A binder to this site on the bacterial large ribosomal subunit protein uL22 faces a mixed chemical problem. The surface, formed largely by helices and an adjoining loop, sets acidic side chains right beside aliphatic ones. A nanobody must cover the nonpolar groups without stripping the carboxylates of water and leaving them unpaired. Every structure and every effect on binding described here is predicted by computation, not measured.

The target sequence is: MPYPSTHRFARIAPRKARLVADMIRGLPVDEAMTALQFSPKRAAWYYKAVLKTAIANAEEADADLSRLFVQESRADEGPTMKRFQPKDRGRAHPIMKRSSHLHIVLDERN

The starting nanobody is: QVQLQESGGGLVQPGGSLRLSCAASGTIVSINVMGWYRQAPGKERELVASIFRTGVTIYAESVEGRFTISRDNVKNTLYLQMNSLKPEDTAMYYCRDHRHNSWGQGTQVTVSS

Predicted complex (target, then binder):
Amino acid sequence: MPYPSTHRFARIAPRKARLVADMIRGLPVDEAMTALQFSPKRAAWYYKAVLKTAIANAEEADADLSRLFVQESRADEGPTMKRFQPKDRGRAHPIMKRSSHLHIVLDERN
Amino acid sequence: QVQLQESGGGLVQPGGSLRLSCAASGTIVSINVMGWYRQAPGKERELVASIFRTGVTIYAESVEGRFTISRDNVKNTLYLQMNSLKPEDTAMYYCRDHRHNSWGQGTQVTVSS
């Protein structure tokens, strides 16, 4: 029985987030948590939170924690916001603020 | 056959501490997901803390920062150190081996002045 969790509007580019998503895909949840805990990547902070929530959801549903693994881990594109940064005596310079929707689905391995 | 025996419960004043023990046989504490659960009268049993093979720990929000789950692999024993106890921590506490879905008989913790 799958146990999804999503963190929407994470302030990180999807391409950067997907590198971390790939790192944990298929791992048992404790190995995934360990990998995230020791990763220097900013996306790891977000995925740690998503994973923690997914484990809590599974526990609430009385899942077998010893069999939980990351069945799915992905990042979807969220909104991109254009902001202007002052530069050159008041001349604005556009910067792009990308975002991601981070998904984890846990399941019990057979 | 997995056998889990809890001990260390008792009556304690608010703010006090207790250390629960769970002696295990027929299972190996260091390689299984082990956990502590509690059930207060009239309430559903809830997770208090779990420890995974790798040492990763998970705590209920209500006990985080106050309780510590640990294990002694030589004695094959699971522990729960409970500090800063509150009346709402009063419950029967159970040890669980998730792999075998095995439970102990429980040990009563009562926090009252």

Residues are numbered sequentially along each chain, not by an antibody scheme, and all mutations are in the binder. In the starting model, CDR2 lies against target Val29, Asp30, Glu31, Met33, Ile55 and Leu65. CDR1 and CDR3 meet the target between Asp62 and Ser66, while framework residues Tyr37 and Leu47 touch target Glu59.

## Aspartate at position 52

With p.Phe52Asp, the modelled interaction gets much weaker. The original CDR2 phenylalanine rests against target Val29, Asp30 and Leu65, whereas the variant cannot be placed reliably. Aspartate probably both uncovers the aliphatic residues and repels Asp30.

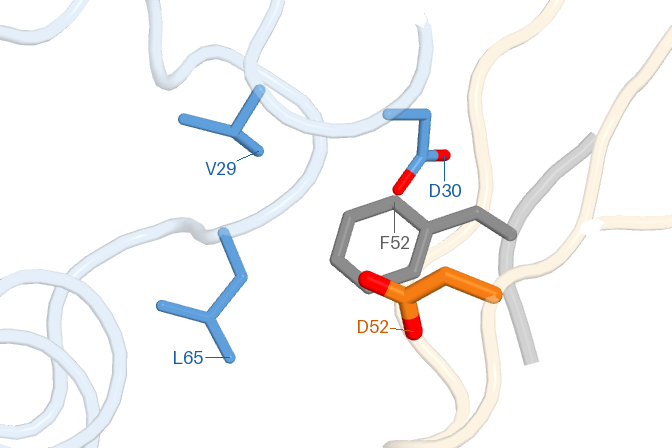
The p.Phe52Asp site with target Val29, Asp30 and Leu65, showing the old side chain in gray, the new one in orange and target residues in blue. These views use one predicted model apiece and draw its polar contacts as dashes; some don't hold up in repeat predictions, and the text doesn't count them.

## Phenylalanine at position 53

The mutation p.Arg53Phe is predicted to be deleterious. Arg53 in CDR2 forms a salt bridge with target Glu31, which an uncharged ring cannot reproduce. The variant's binding mode is uncertain, so lost charge pairing is only a likely explanation.

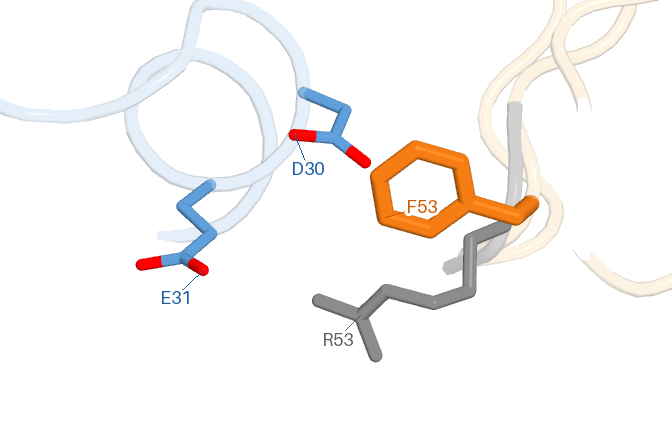
The p.Arg53Phe site beside target Asp30 and Glu31.

## Serine at position 52

The predicted effect of p.Phe52Ser is strongly negative. No dependable arrangement replaces the phenylalanine's contacts with target Val29, Asp30 and Leu65. Because serine is neutral, the result suggests that losing the nonpolar ring is costly even without charge repulsion.

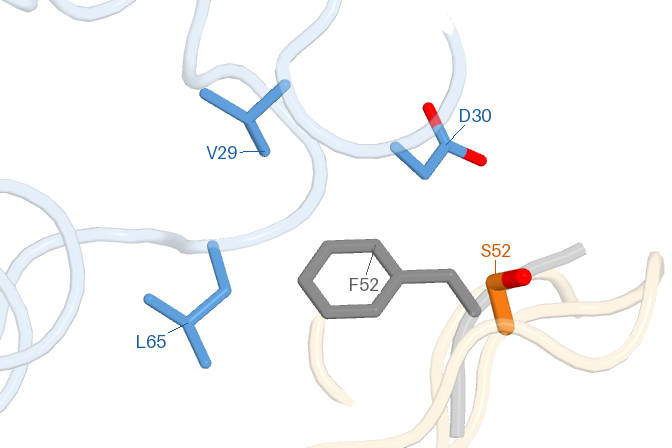
The p.Phe52Ser variant laid onto the earlier pose, with target Val29, Asp30 and Leu65.

## Asparagine at 52 and arginine at 98

The pair p.Phe52Asn/p.His98Arg is expected to hurt greatly, and its position on the target is unresolved. Both original residues touch target Leu65, His98 doing so from CDR3. Another small polar residue at 52 could suffice to explain the loss, but the two mutations cannot be judged separately.

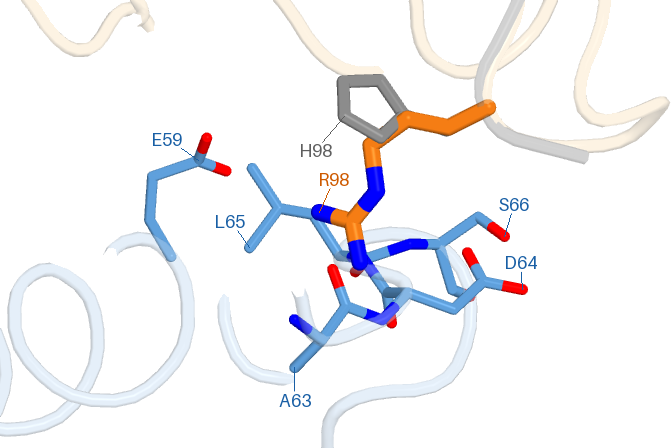
The p.His98Arg site laid onto the earlier pose, with target Glu59, Ala63, Asp64, Leu65 and Ser66.

## Glutamine at position 33

The p.Val33Gln variant is far inferior by the score. Val33 in CDR1 fits against target Leu65 and Ser66, while the glutamine version yields no trustworthy complex. A longer, polar side chain probably suits this contact with leucine poorly.

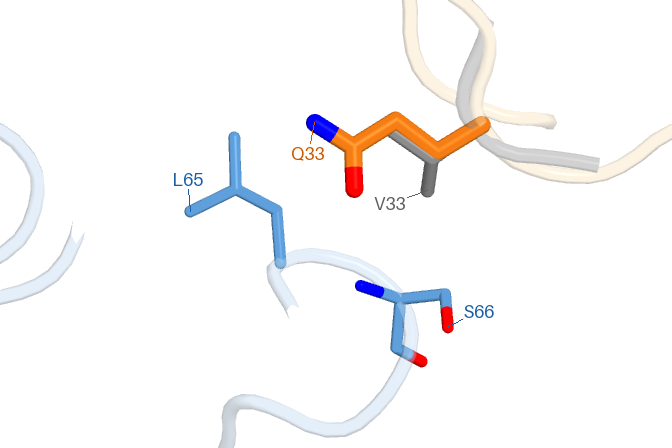
The p.Val33Gln variant laid onto the earlier pose, with target Leu65 and Ser66.

## Leucine at position 58

With p.Ile58Leu, the modelled interaction gets stronger, and this variant becomes the best design so far. Both isomers at this CDR2 position contact target Ile55. Moving the branch point may improve the fit, although the contacts themselves do not explain the gain.

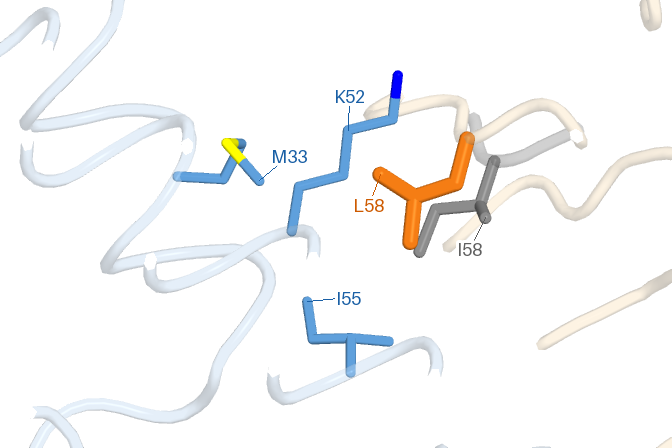
The p.Ile58Leu site with target Met33, Lys52 and Ile55.

## Leucine at 31 and tryptophan at 52

Added to the Leu58 design, p.Ile31Leu/p.Phe52Trp is predicted to be beneficial, and both mutations are carried forward. Position 31 in CDR1 makes no lasting contact with the target before or after. Trp52 retains target Val29, Asp30 and Leu65 and also reaches Ile55, while the backbone of binder Thr54 gains a hydrogen bond to target Asp30. Broader coverage by the indole is a plausible cause, but neither mutation is tested alone.

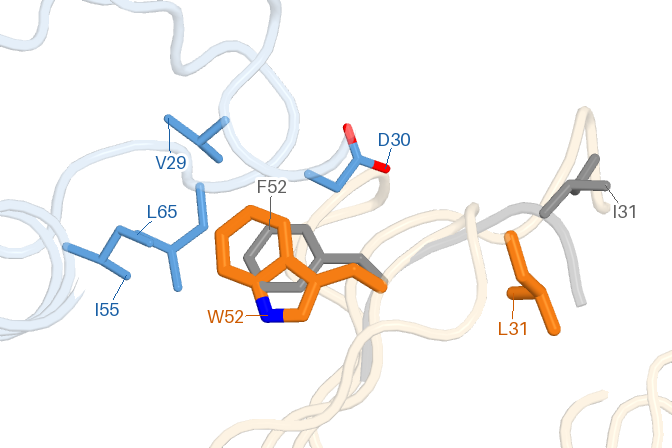
The p.Ile31Leu/p.Phe52Trp variant with target Val29, Asp30, Ile55 and Leu65.

## Leucine at position 53

The predicted effect of p.Arg53Leu is negative. In the best design so far, Arg53 pairs with both target Asp30 and Glu31. Leucine has no persistent partner, and the bond from the binder's Thr54 backbone to Asp30 disappears. As with phenylalanine, a hydrocarbon seems a poor substitute for a cation beside these acids.

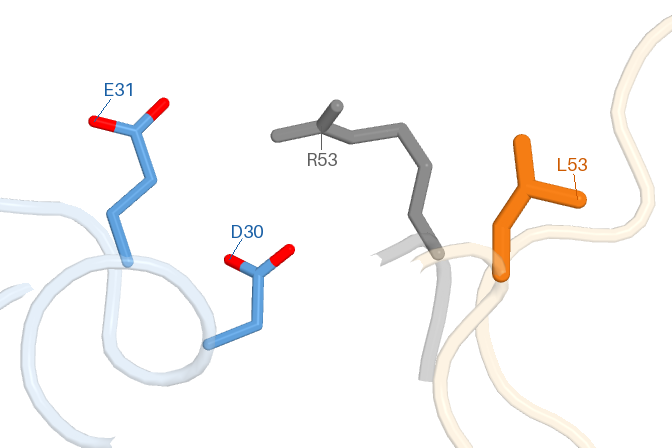
The p.Arg53Leu site beside target Asp30 and Glu31.

## Phenylalanine at position 99

The mutation p.Arg99Phe is expected to hurt. Arg99 in CDR3 only grazes target Ser66, and phenylalanine settles against it more fully. However, binder Asn32 loses its own contact with that serine, so the ring may simply displace a useful neighbour.

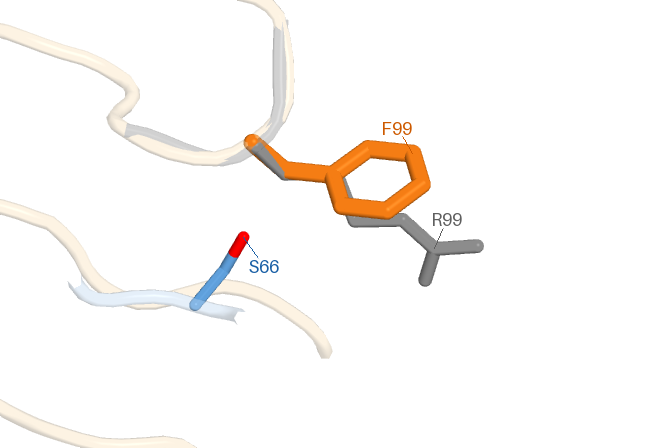
The p.Arg99Phe site beside target Ser66.

## Isoleucine at position 54

The modelled interaction weakens sharply with p.Thr54Ile, leaving the binding mode in doubt. Thr54 in CDR2 sits against target Asp30 and hydrogen-bonds to it through its backbone. Isoleucine replaces the hydroxyl with a larger nonpolar group, which probably crowds the carboxylate and offers it no polar partner.

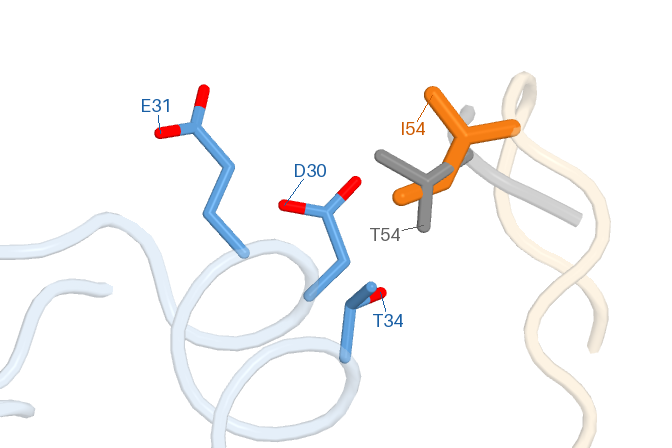
The p.Thr54Ile variant laid onto the earlier pose, with target Asp30, Glu31 and Thr34.

## Serine at position 33

The mutation p.Val33Ser is predicted to be strongly deleterious. Valine's contacts with target Leu65 and Ser66 give way to an ill-defined complex. Since smaller and larger polar residues both fare badly, nonpolar character, perhaps along with valine's branched shape, appears to matter here.

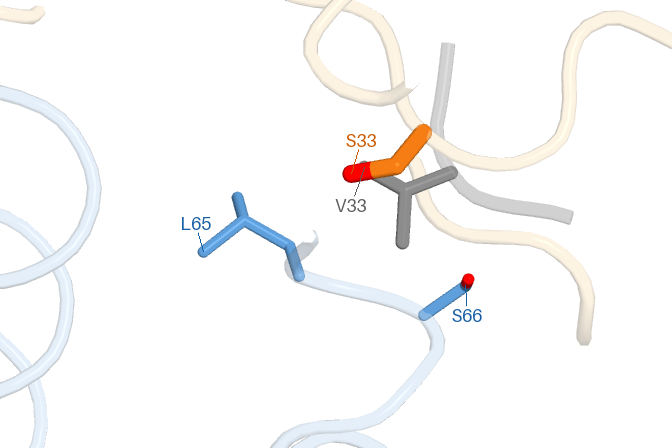
The p.Val33Ser site with target Leu65 and Ser66.

## Lysine at position 32

The p.Asn32Lys variant is inferior by the score. Lysine keeps this CDR1 position in contact with target Ser66 and adds a hydrogen bond to its backbone. Elsewhere, binder Arg53 loses its salt bridge to target Glu31, and binder Thr54 loses its packing and backbone bond with target Asp30. The local gain apparently costs more in CDR2 than it is worth.

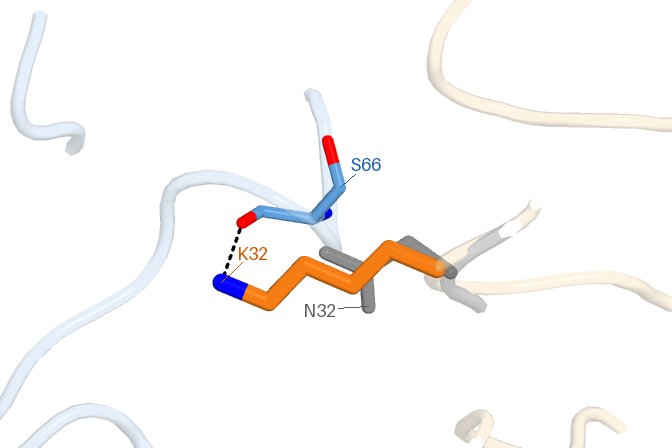
The p.Asn32Lys site beside target Ser66.

## Tyrosine at position 32

The mutation p.Asn32Tyr is expected to help, and it joins the best design so far. Tyrosine touches target Ser66 as asparagine does, but its surroundings change. The backbone of binder Val33 now hydrogen-bonds to that serine, while binder Arg99 leans against it and forms a salt bridge with target Asp64. The ring may help seat CDR1 and CDR3 together.

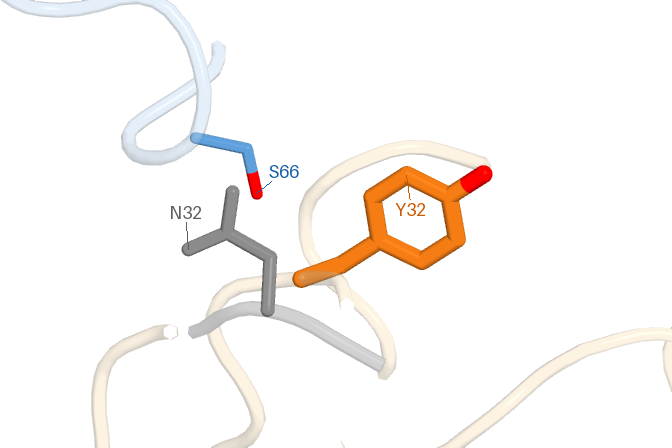
The p.Asn32Tyr site beside target Ser66.

## Arginine at position 32

In the new background, p.Tyr32Arg has a large negative predicted effect. Tyrosine lies against target Ser66, but the arginine variant has no reliable placement. Together with the lysine result, this suggests that a long, flexible cation is unsuitable here, despite the acidity of the wider site.

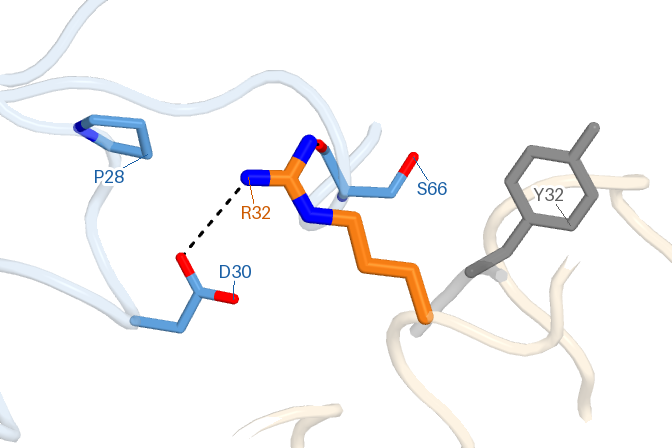
The p.Tyr32Arg site with target Pro28, Asp30 and Ser66.

## Alanine at position 32

With p.Tyr32Ala, the modelled interaction gets weaker. Alanine no longer holds contact with target Ser66. Also lost are the Val33 backbone bond and the contacts of Arg99 with target Asp64 and Ser66, precisely those that arrive with tyrosine. This reversal supports the inference that the ring organises its neighbours.

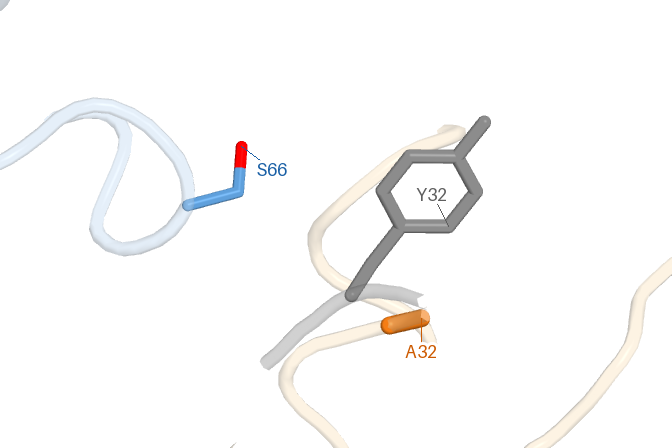
The p.Tyr32Ala site beside target Ser66.

## Glycine at 32 and serine at 99

The combination p.Tyr32Gly/p.Arg99Ser is predicted to be highly deleterious. Gly32 falls out of contact with target Ser66, while Ser99 only brushes it and cannot form a salt bridge with target Asp64. Binder Leu58 gains a contact with target Lys52, but the Arg53 bridge to target Glu31 and the Thr54 backbone bond to target Asp30 are lost. The binder may shift as a whole, and the cost cannot be divided between the mutations.

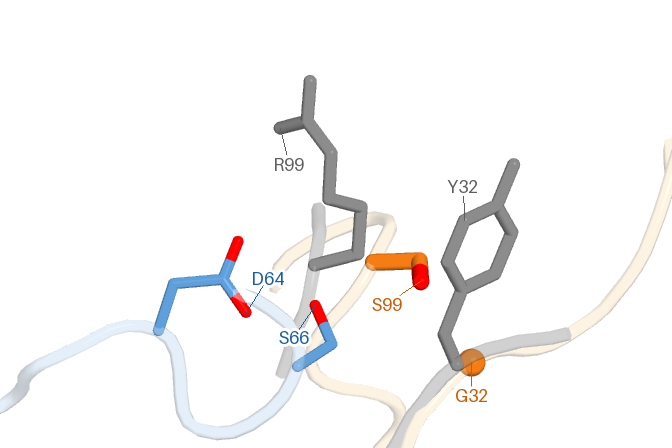
The p.Tyr32Gly/p.Arg99Ser variant with target Asp64 and Ser66.

## What the target asks of a binder

The best design overall carries p.Ile31Leu/p.Asn32Tyr/p.Phe52Trp/p.Ile58Leu. It is far superior to the starting nanobody by the score, although its predicted interface is only moderately certain.

Its sequence is: QVQLQESGGGLVQPGGSLRLSCAASGTIVSLYVMGWYRQAPGKERELVASIWRTGVTLYAESVEGRFTISRDNVKNTLYLQMNSLKPEDTAMYYCRDHRHNSWGQGTQVTVSS

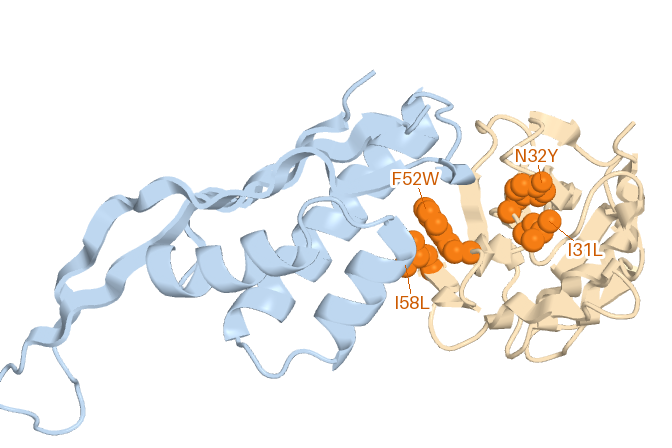
The whole final complex, with the target in pale blue, the binder in pale orange and side chains that differ from the start as orange spheres.

The predictions favor a nonpolar centre with polar partners around it. At the centre, binder position 52 calls for a large aromatic residue over target Val29, Ile55 and Leu65, supported by valine at 33 and leucine at 58. Tyrosine at 32 appears to steady the contacts around target Ser66.

At the edges, the models favor Arg53 opposite target Glu31, the small hydroxyl-bearing Thr54 against target Asp30, and Arg99 near target Asp64. The binder's Arg96 salt bridge to target Asp62 and Tyr37 hydrogen bond to target Glu59 persist, as do the contacts of binder Leu47, Val56 and His98, but none is tested in isolation.

The substitutions to avoid, on these predictions, are small polar or acidic residues at 52, polar residues at 33, hydrocarbon side chains at 53 and 54, phenylalanine at 99, and long cations or very small residues at 32. A new local contact is not enough to predict a gain if it disturbs the contacts made elsewhere.